Tuning a minibinder against a mycobacterial serine O-acetyltransferase

The residue that stands out at this site is a loop aspartate, the first of an adjacent pair that sits just ahead of a short, largely hydrophobic strand. The target is serine O-acetyltransferase from Mycobacterium sp., and the binder has 78 residues. Every structure and binding outcome here comes from computation rather than experiment.

Target sequence: MSVVIGETTEIGDDVSIYQGVTLGGTGKDTGKRHPTIGDRVIVSSGAKVLGPFKVGNDVKIGAGSVVLKEVPDGCTVVGVPGIIVKRPGQHTEEMNQVDLPDPTTVEMECLRRRIVMLEQKVKELENESIQHSDEK

Starting binder: QEYYRFPISFTIRGLKIDLANRPLPLGPTPVELGGQPAEVRVTLLSDEYARLTIRFDDPDAGRRRRLTIEARATRVPQ

The two are predicted to dock like this:
Amino acid sequence: MSVVIGETTEIGDDVSIYQGVTLGGTGKDTGKRHPTIGDRVIVSSGAKVLGPFKVGNDVKIGAGSVVLKEVPDGCTVVGVPGIIVKRPGQHTEEMNQVDLPDPTTVEMECLRRRIVMLEQKVKELENESIQHSDEK
Amino acid sequence: QEYYRFPISFTIRGLKIDLANRPLPLGPTPVELGGQPAEVRVTLLSDEYARLTIRFDDPDAGRRRRLTIEARATRVPQ
């Protein structure tokens, strides 16, 4: 999967963009403004940030997420469509979010990701054991 | 020396950068981004993907800045 960064995208300092990420627009016109990404943002694999809005500093965008609107500083966004699952202050009542309308969806996404990452780690450890003895 | 083309174009602080027509070797390469000196370091991750670490001075912030992109790499015949 390739990385696609729209021509008018602006990106801050210390940003990490992983494979399959798109920073683009939702319209059909080229030359339209694309997102403005703040400092220390992580855009995880396969995430799509679509539209001429700002992603704040210290934001984490979960893998495969689709972000369609502005994200305040310090937030974590997960899902399709992207839902802010962590932010300072706003989530005081939502940090009691055992009561949230859809806490199961967020937790399922986190668990699913953890399973995939663990399966990947097991494969890597197995392969490294074999390849280490066959190093050139 | 092997060179790679990266089909990406992006803007940093309003400066437009186009790497699609600028083949780059592995390792650090000094470049000019919008009239400013910068460095692009290319590290292969696989036959098709590389990590580009772009470092440049940001006079407005008074510091050196860093951007990391993982992108598809196309080998350019010598």

That aspartate is the target's D13. In the starting model, binder strand 6 runs alongside it and the stretch that follows, with R66, T68 and E70 making backbone hydrogen bonds to target D14, V15 and I17. Binder R63 and R65 form salt bridges with D13, while L67 and I69 meet hydrophobic side chains. Each variant is built on, and compared with, the best design so far, which I'll call the baseline. Swaps always refer to the binder.

In the E2H+F10Y+R63L variant, the predicted bond with the target is stronger than in the starting design. On strand 1, F10 rests against target I5, whereas Y10 also reaches V3 and hydrogen bonds to its backbone. Loop position 2 has no consistent contact before or after, and both R63L and the unchanged R65 lose their salt bridges to D13. Elsewhere, binder R13 settles against target E10 and binder Y49 against Q19. The tyrosine is a plausible source of the gain, but the swaps arrive together, and all three enter the baseline.

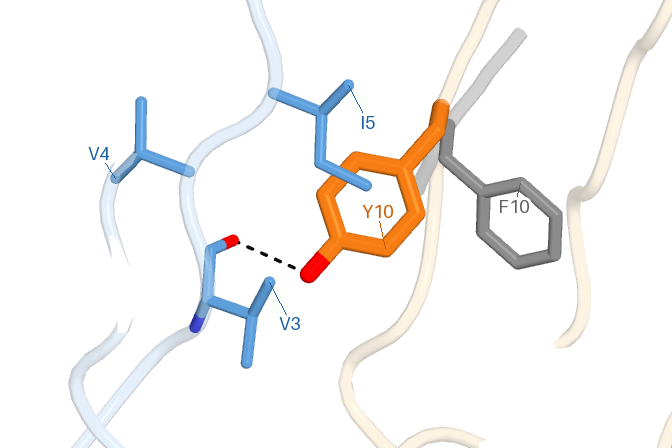
F10Y beside target V3, V4 and I5, with the old side chain gray, the new one orange and the target's residues blue. Each close-up shows one of several predicted models, with close polar atoms joined by dashes; the text counts only contacts that most of the models share.

In the Y10I variant, predicted recognition of the target is poorer. Isoleucine only grazes target I5 and loses the tyrosine's hold on V3. The binder shifts, so that its I8 and S9 take up V3 while its I12 and R13 lose contacts. A short, branched side chain apparently cannot stand in for the ring and its hydroxyl.

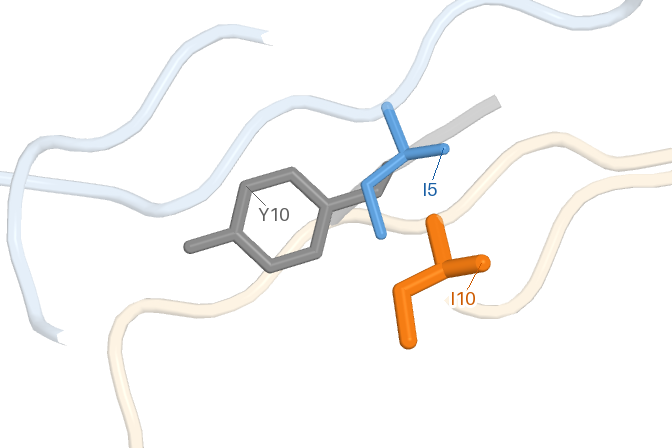
Y10I shown with target I5.

Against the target, the Y10M variant is predicted to perform far worse than the baseline. No reliable bound arrangement emerges, so there are no new contacts to inspect. Methionine is hydrophobic and fairly long, which suggests that the patch at target V3 and I5 wants a flat ring more than general greasiness. Y10 stays.

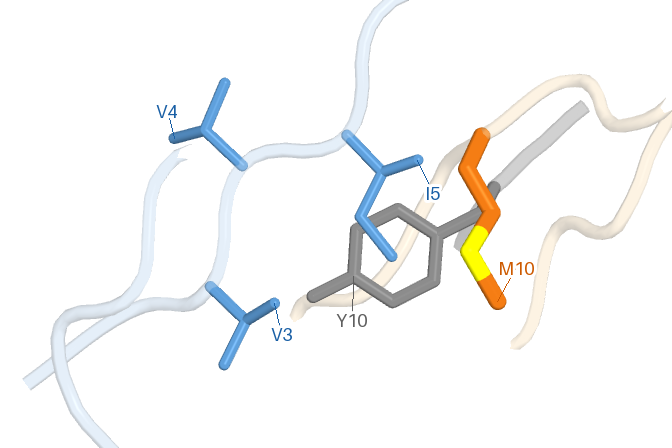
Y10M next to target V3, V4 and I5.

Carrying Y49A, the binder is expected to bind far worse than the baseline. Y49, on strand 5, lies against target Q19, and with alanine there the complex cannot be modelled with any certainty. A methyl group is probably too small to cover that edge of the site.

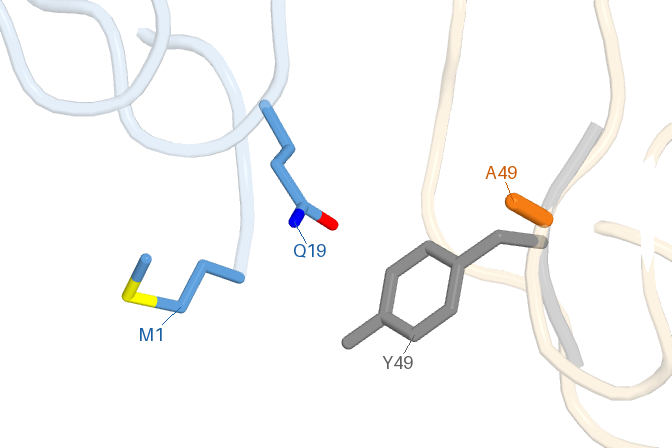
Y49A near target M1 and Q19.

With R13N installed, the design is predicted to be a far superior binder. The arginine in this binder loop leans on target E10 and forms a salt bridge with it. Asparagine gives up the charge pairing but keeps the contact, makes a backbone-to-backbone hydrogen bond with T9, and hydrogen bonds to the backbone of I11. I read this as a short amide letting the two loops fit closely, which seems worth more than an exposed salt bridge. N13 joins the baseline.

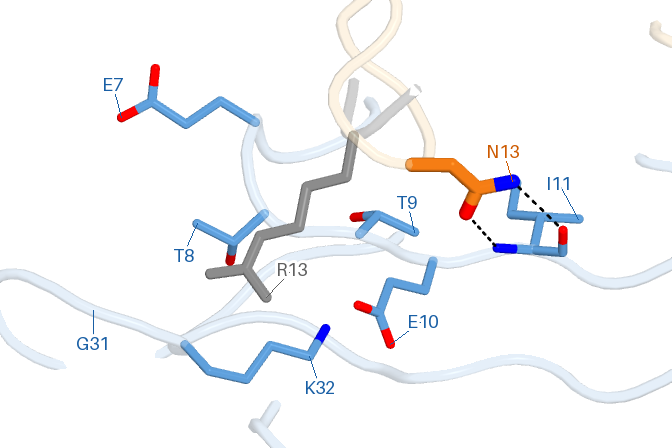
R13N with the target loop from E7 to I11, along with G31 and K32.

In the R65M+R66K+I69E variant, the computed bond with the target is far weaker than in the baseline. On strand 6, R65 had hydrogen bonded to the backbone of target I11, R66 had paired with D14 through both backbone and charge, and I69 had sat against V3 and I17. The variant has no dependable placement. Putting a carboxylate against hydrophobic residues looks costly, though the arginine swaps may contribute too.

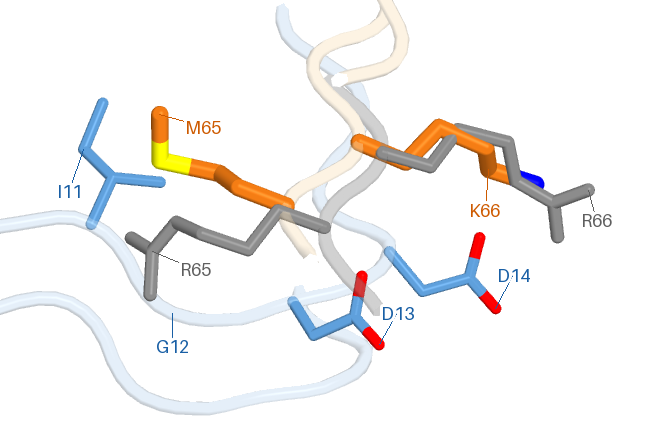
R66K and R65M alongside target I11, G12, D13 and D14.

In the N13S+L67D variant, predicted recognition is far poorer, and the binder's position becomes uncertain. Serine is shorter than the asparagine that reaches the backbone of target I11, and aspartate puts a charge where L67 covers target V15 and I17. Either could do the damage.

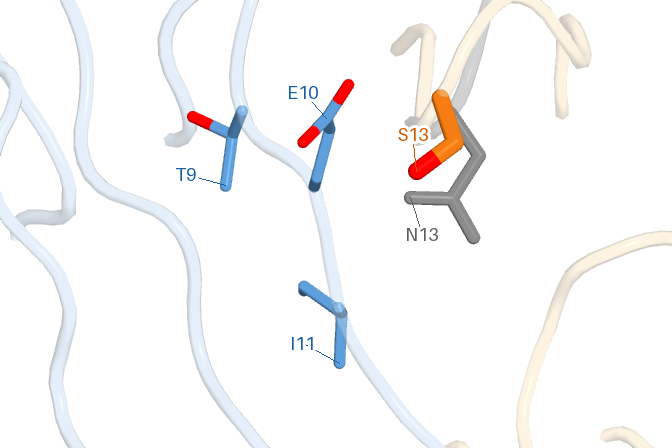
N13S facing target T9, E10 and I11.

Against the target, the D60K variant is predicted to perform better than the baseline. D60 is in a binder loop and has no lasting contact, while lysine there forms a salt bridge with target E10. Trading a negative charge for a positive one plausibly suits this acidic surface. K60 is carried forward.

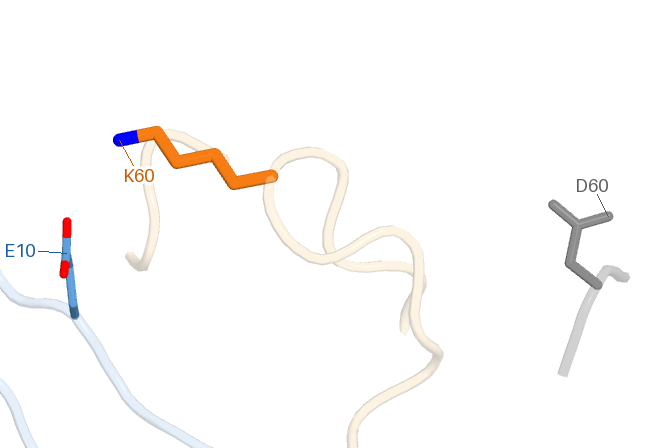
D60K shown with target E10.

Carrying Y10F+Y49T+L63R, the binder is expected to bind far worse than the baseline, and no convincing complex appears. Phenylalanine lacks the hydroxyl available for bonding to the backbone of target V3. Threonine replaces a tyrosine that touches Q19 and hydrogen bonds to the backbone of M1, and arginine replaces a leucine with no regular partner. Since F10 and R63 both occur in the starting complex, I suspect the small T49, but this variant does not isolate it.

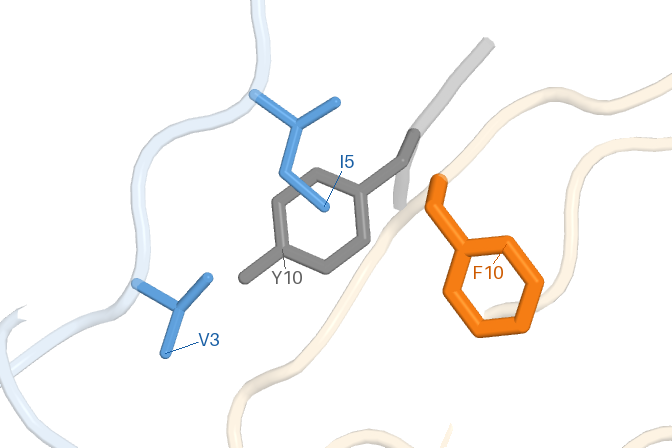
Y10F beside target V3 and I5.

With R64I+R65Y+L67E installed, the design is predicted to be a far inferior binder. In the baseline, R64 just brushes target D13, R65 lies against G12 and pairs with D39, and L67 covers V15 and I17. The variant cannot be placed reliably. It removes positive charge near the target's aspartates and brings an acid to a hydrophobic spot, both reasonable explanations.

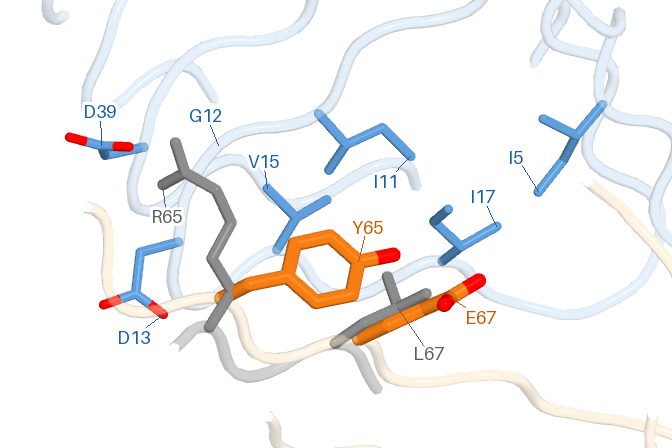
L67E and R65Y among target I5, I11, G12, D13, V15, I17 and D39.

In the N13Y variant, the modelled bond with the target is far weaker than in the baseline, with no trustworthy bound structure. The asparagine fits closely against target T9, E10 and I11, and a bulky ring probably cannot reproduce its hydrogen bonding in that space.

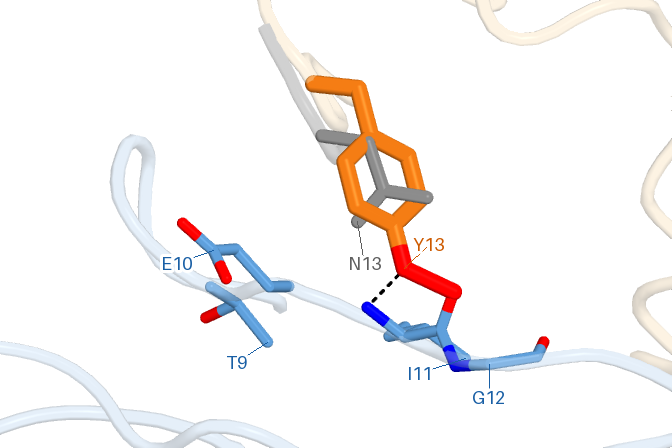
N13Y against target T9, E10, I11 and G12.

In the Y49R variant, predicted recognition is far poorer. The tyrosine had reached target Q19 and the backbone of M1, and with arginine the model finds no settled way to bind. Taken with the alanine result, this suggests that position 49 needs bulk but that a long, charged side chain is the wrong kind.

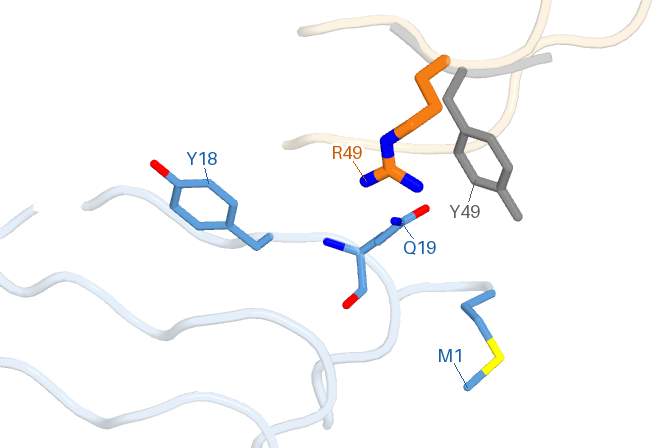
Y49R near target M1, Y18 and Q19.

Against the target, the R65A+I69W variant is predicted to perform far worse than the baseline. Alanine cannot keep R65's salt bridge with target D39, and tryptophan may crowd the space that I69 fills against V3 and I17. Without a credible model of the complex, the two effects cannot be separated.

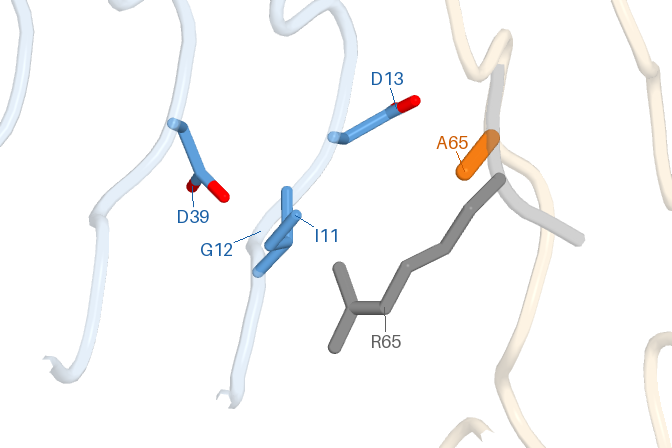
R65A with target I11, G12, D13 and D39.

Carrying L67W, the binder is expected to bind about like the baseline. Leucine contacts target V15 and I17, whereas tryptophan lies against I11 and hydrogen bonds to the backbone of G12. Binder R65 gains contacts with I11 and D13, but K60 loses its salt bridge to E10. The gains and losses seem to cancel, so there is room for a larger hydrophobic residue here without a clear benefit. The baseline keeps L67.

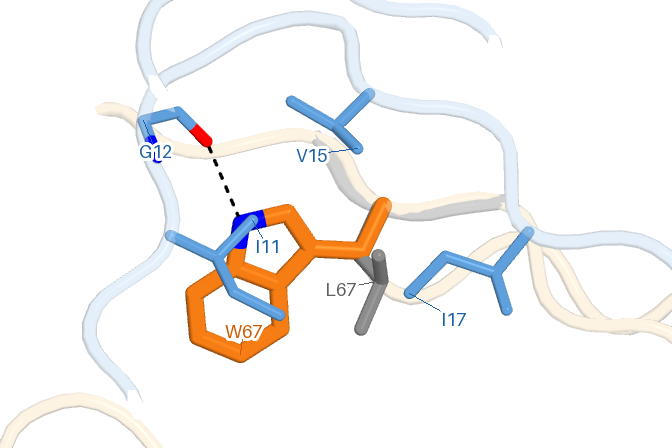
L67W among target I11, G12, V15 and I17.

With N13V+E70D installed, the design is predicted to be a far inferior binder, and its placement is unresolved. Valine has no polar group to replace the asparagine's amide. E70 pairs with the backbone of target I17, lies along Y18 and Q19, and hydrogen bonds to the Q19 backbone, a reach that the shorter aspartate may lack. Either swap could be responsible.

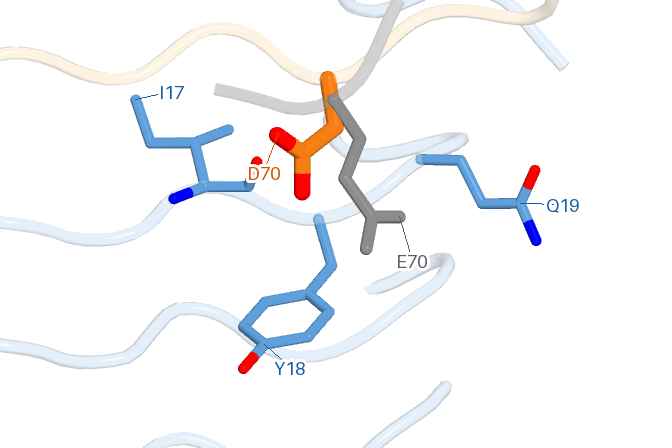
E70D beside target I17, Y18 and Q19.

In the Y49L+L63K variant, the predicted bond with the target is stronger than in the baseline. L49 keeps the contact with target Q19 but drops the hydrogen bond to M1. K63 forms a salt bridge with D13 where leucine had no consistent partner, and R65 pairs with D13 as well. Meanwhile, K60 loses its bridge to E10, and R66 loses a backbone hydrogen bond to D13. The new charge pairing may explain the gain, though neither swap is tested alone. Both enter the baseline.

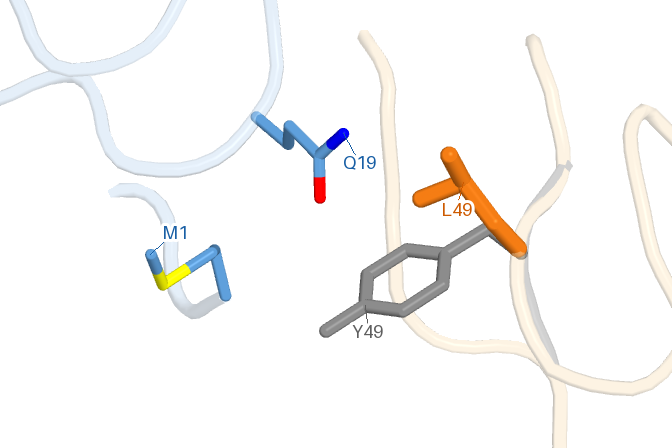
Y49L near target M1 and Q19.

In the N13S+R66Y variant, predicted recognition is far poorer. S13 keeps the backbone pairing with target T9 but loses the contact with E10 and the hydrogen bond to I11. Y66 still bonds to D14 through its backbone, and picks up a backbone hydrogen bond to D13, but the D14 salt bridge is gone. R65 gains a bond to the I11 backbone. Main-chain pairing survives at both swapped positions, so the lost side-chain interactions are the likely cost, in unknown proportions.

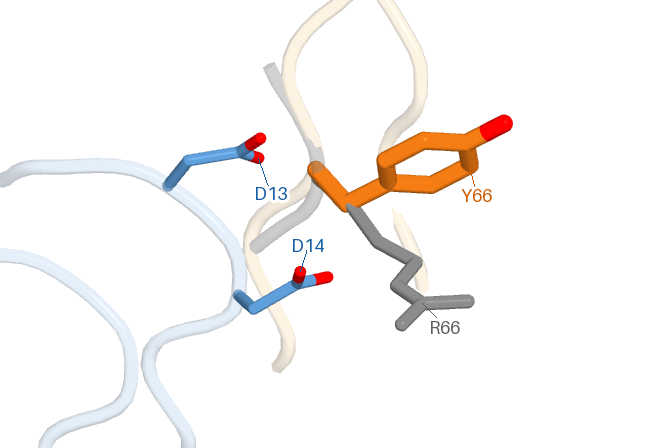
R66Y alongside target D13 and D14.

The best design overall is the Y49L+L63K variant, which differs from the start by E2H+F10Y+R13N+Y49L+D60K+R63K. Its modelled interface is confident, and its predicted binding is far better than that of the starting design.

Final binder: QHYYRFPISYTINGLKIDLANRPLPLGPTPVELGGQPAEVRVTLLSDELARLTIRFDDPKAGKRRRLTIEARATRVPQ

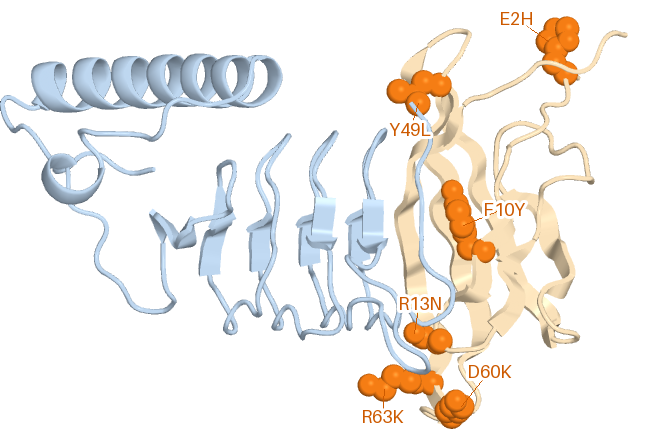
The whole final complex, with the target pale blue, the binder pale orange and the side chains that differ from the start as orange spheres.

For this target, the predictions favor a binder strand that pairs with the backbone of D14, V15 and I17 through positions 66, 68 and 70. Between these, hydrophobic L67 and I69 cover target V3, I11, V15 and I17, with tryptophan tolerated at 67. On the binder's first strand and the following loop, they favor tyrosine at 10 and isoleucine at 12 against the target's V3, I5 and I11, and asparagine at 13 for the backbone of T9 and I11. Position 49 seems to need a sizeable uncharged residue, leucine or tyrosine, against Q19.

They also favor positive charge facing the acidic loop, with K63 and R65 at target D13 and R66 at D14. Lysine at 60 helps in the models too, although its bridge to E10 does not persist. They disfavor isoleucine or methionine at 10, arginine or tyrosine at 13, and alanine or arginine at 49. Acids at 67 or 69, serine or valine at 13, aspartate at 70, tryptophan at 69 and loss of R65 or R66 also look best avoided, though that evidence comes only from combined swaps.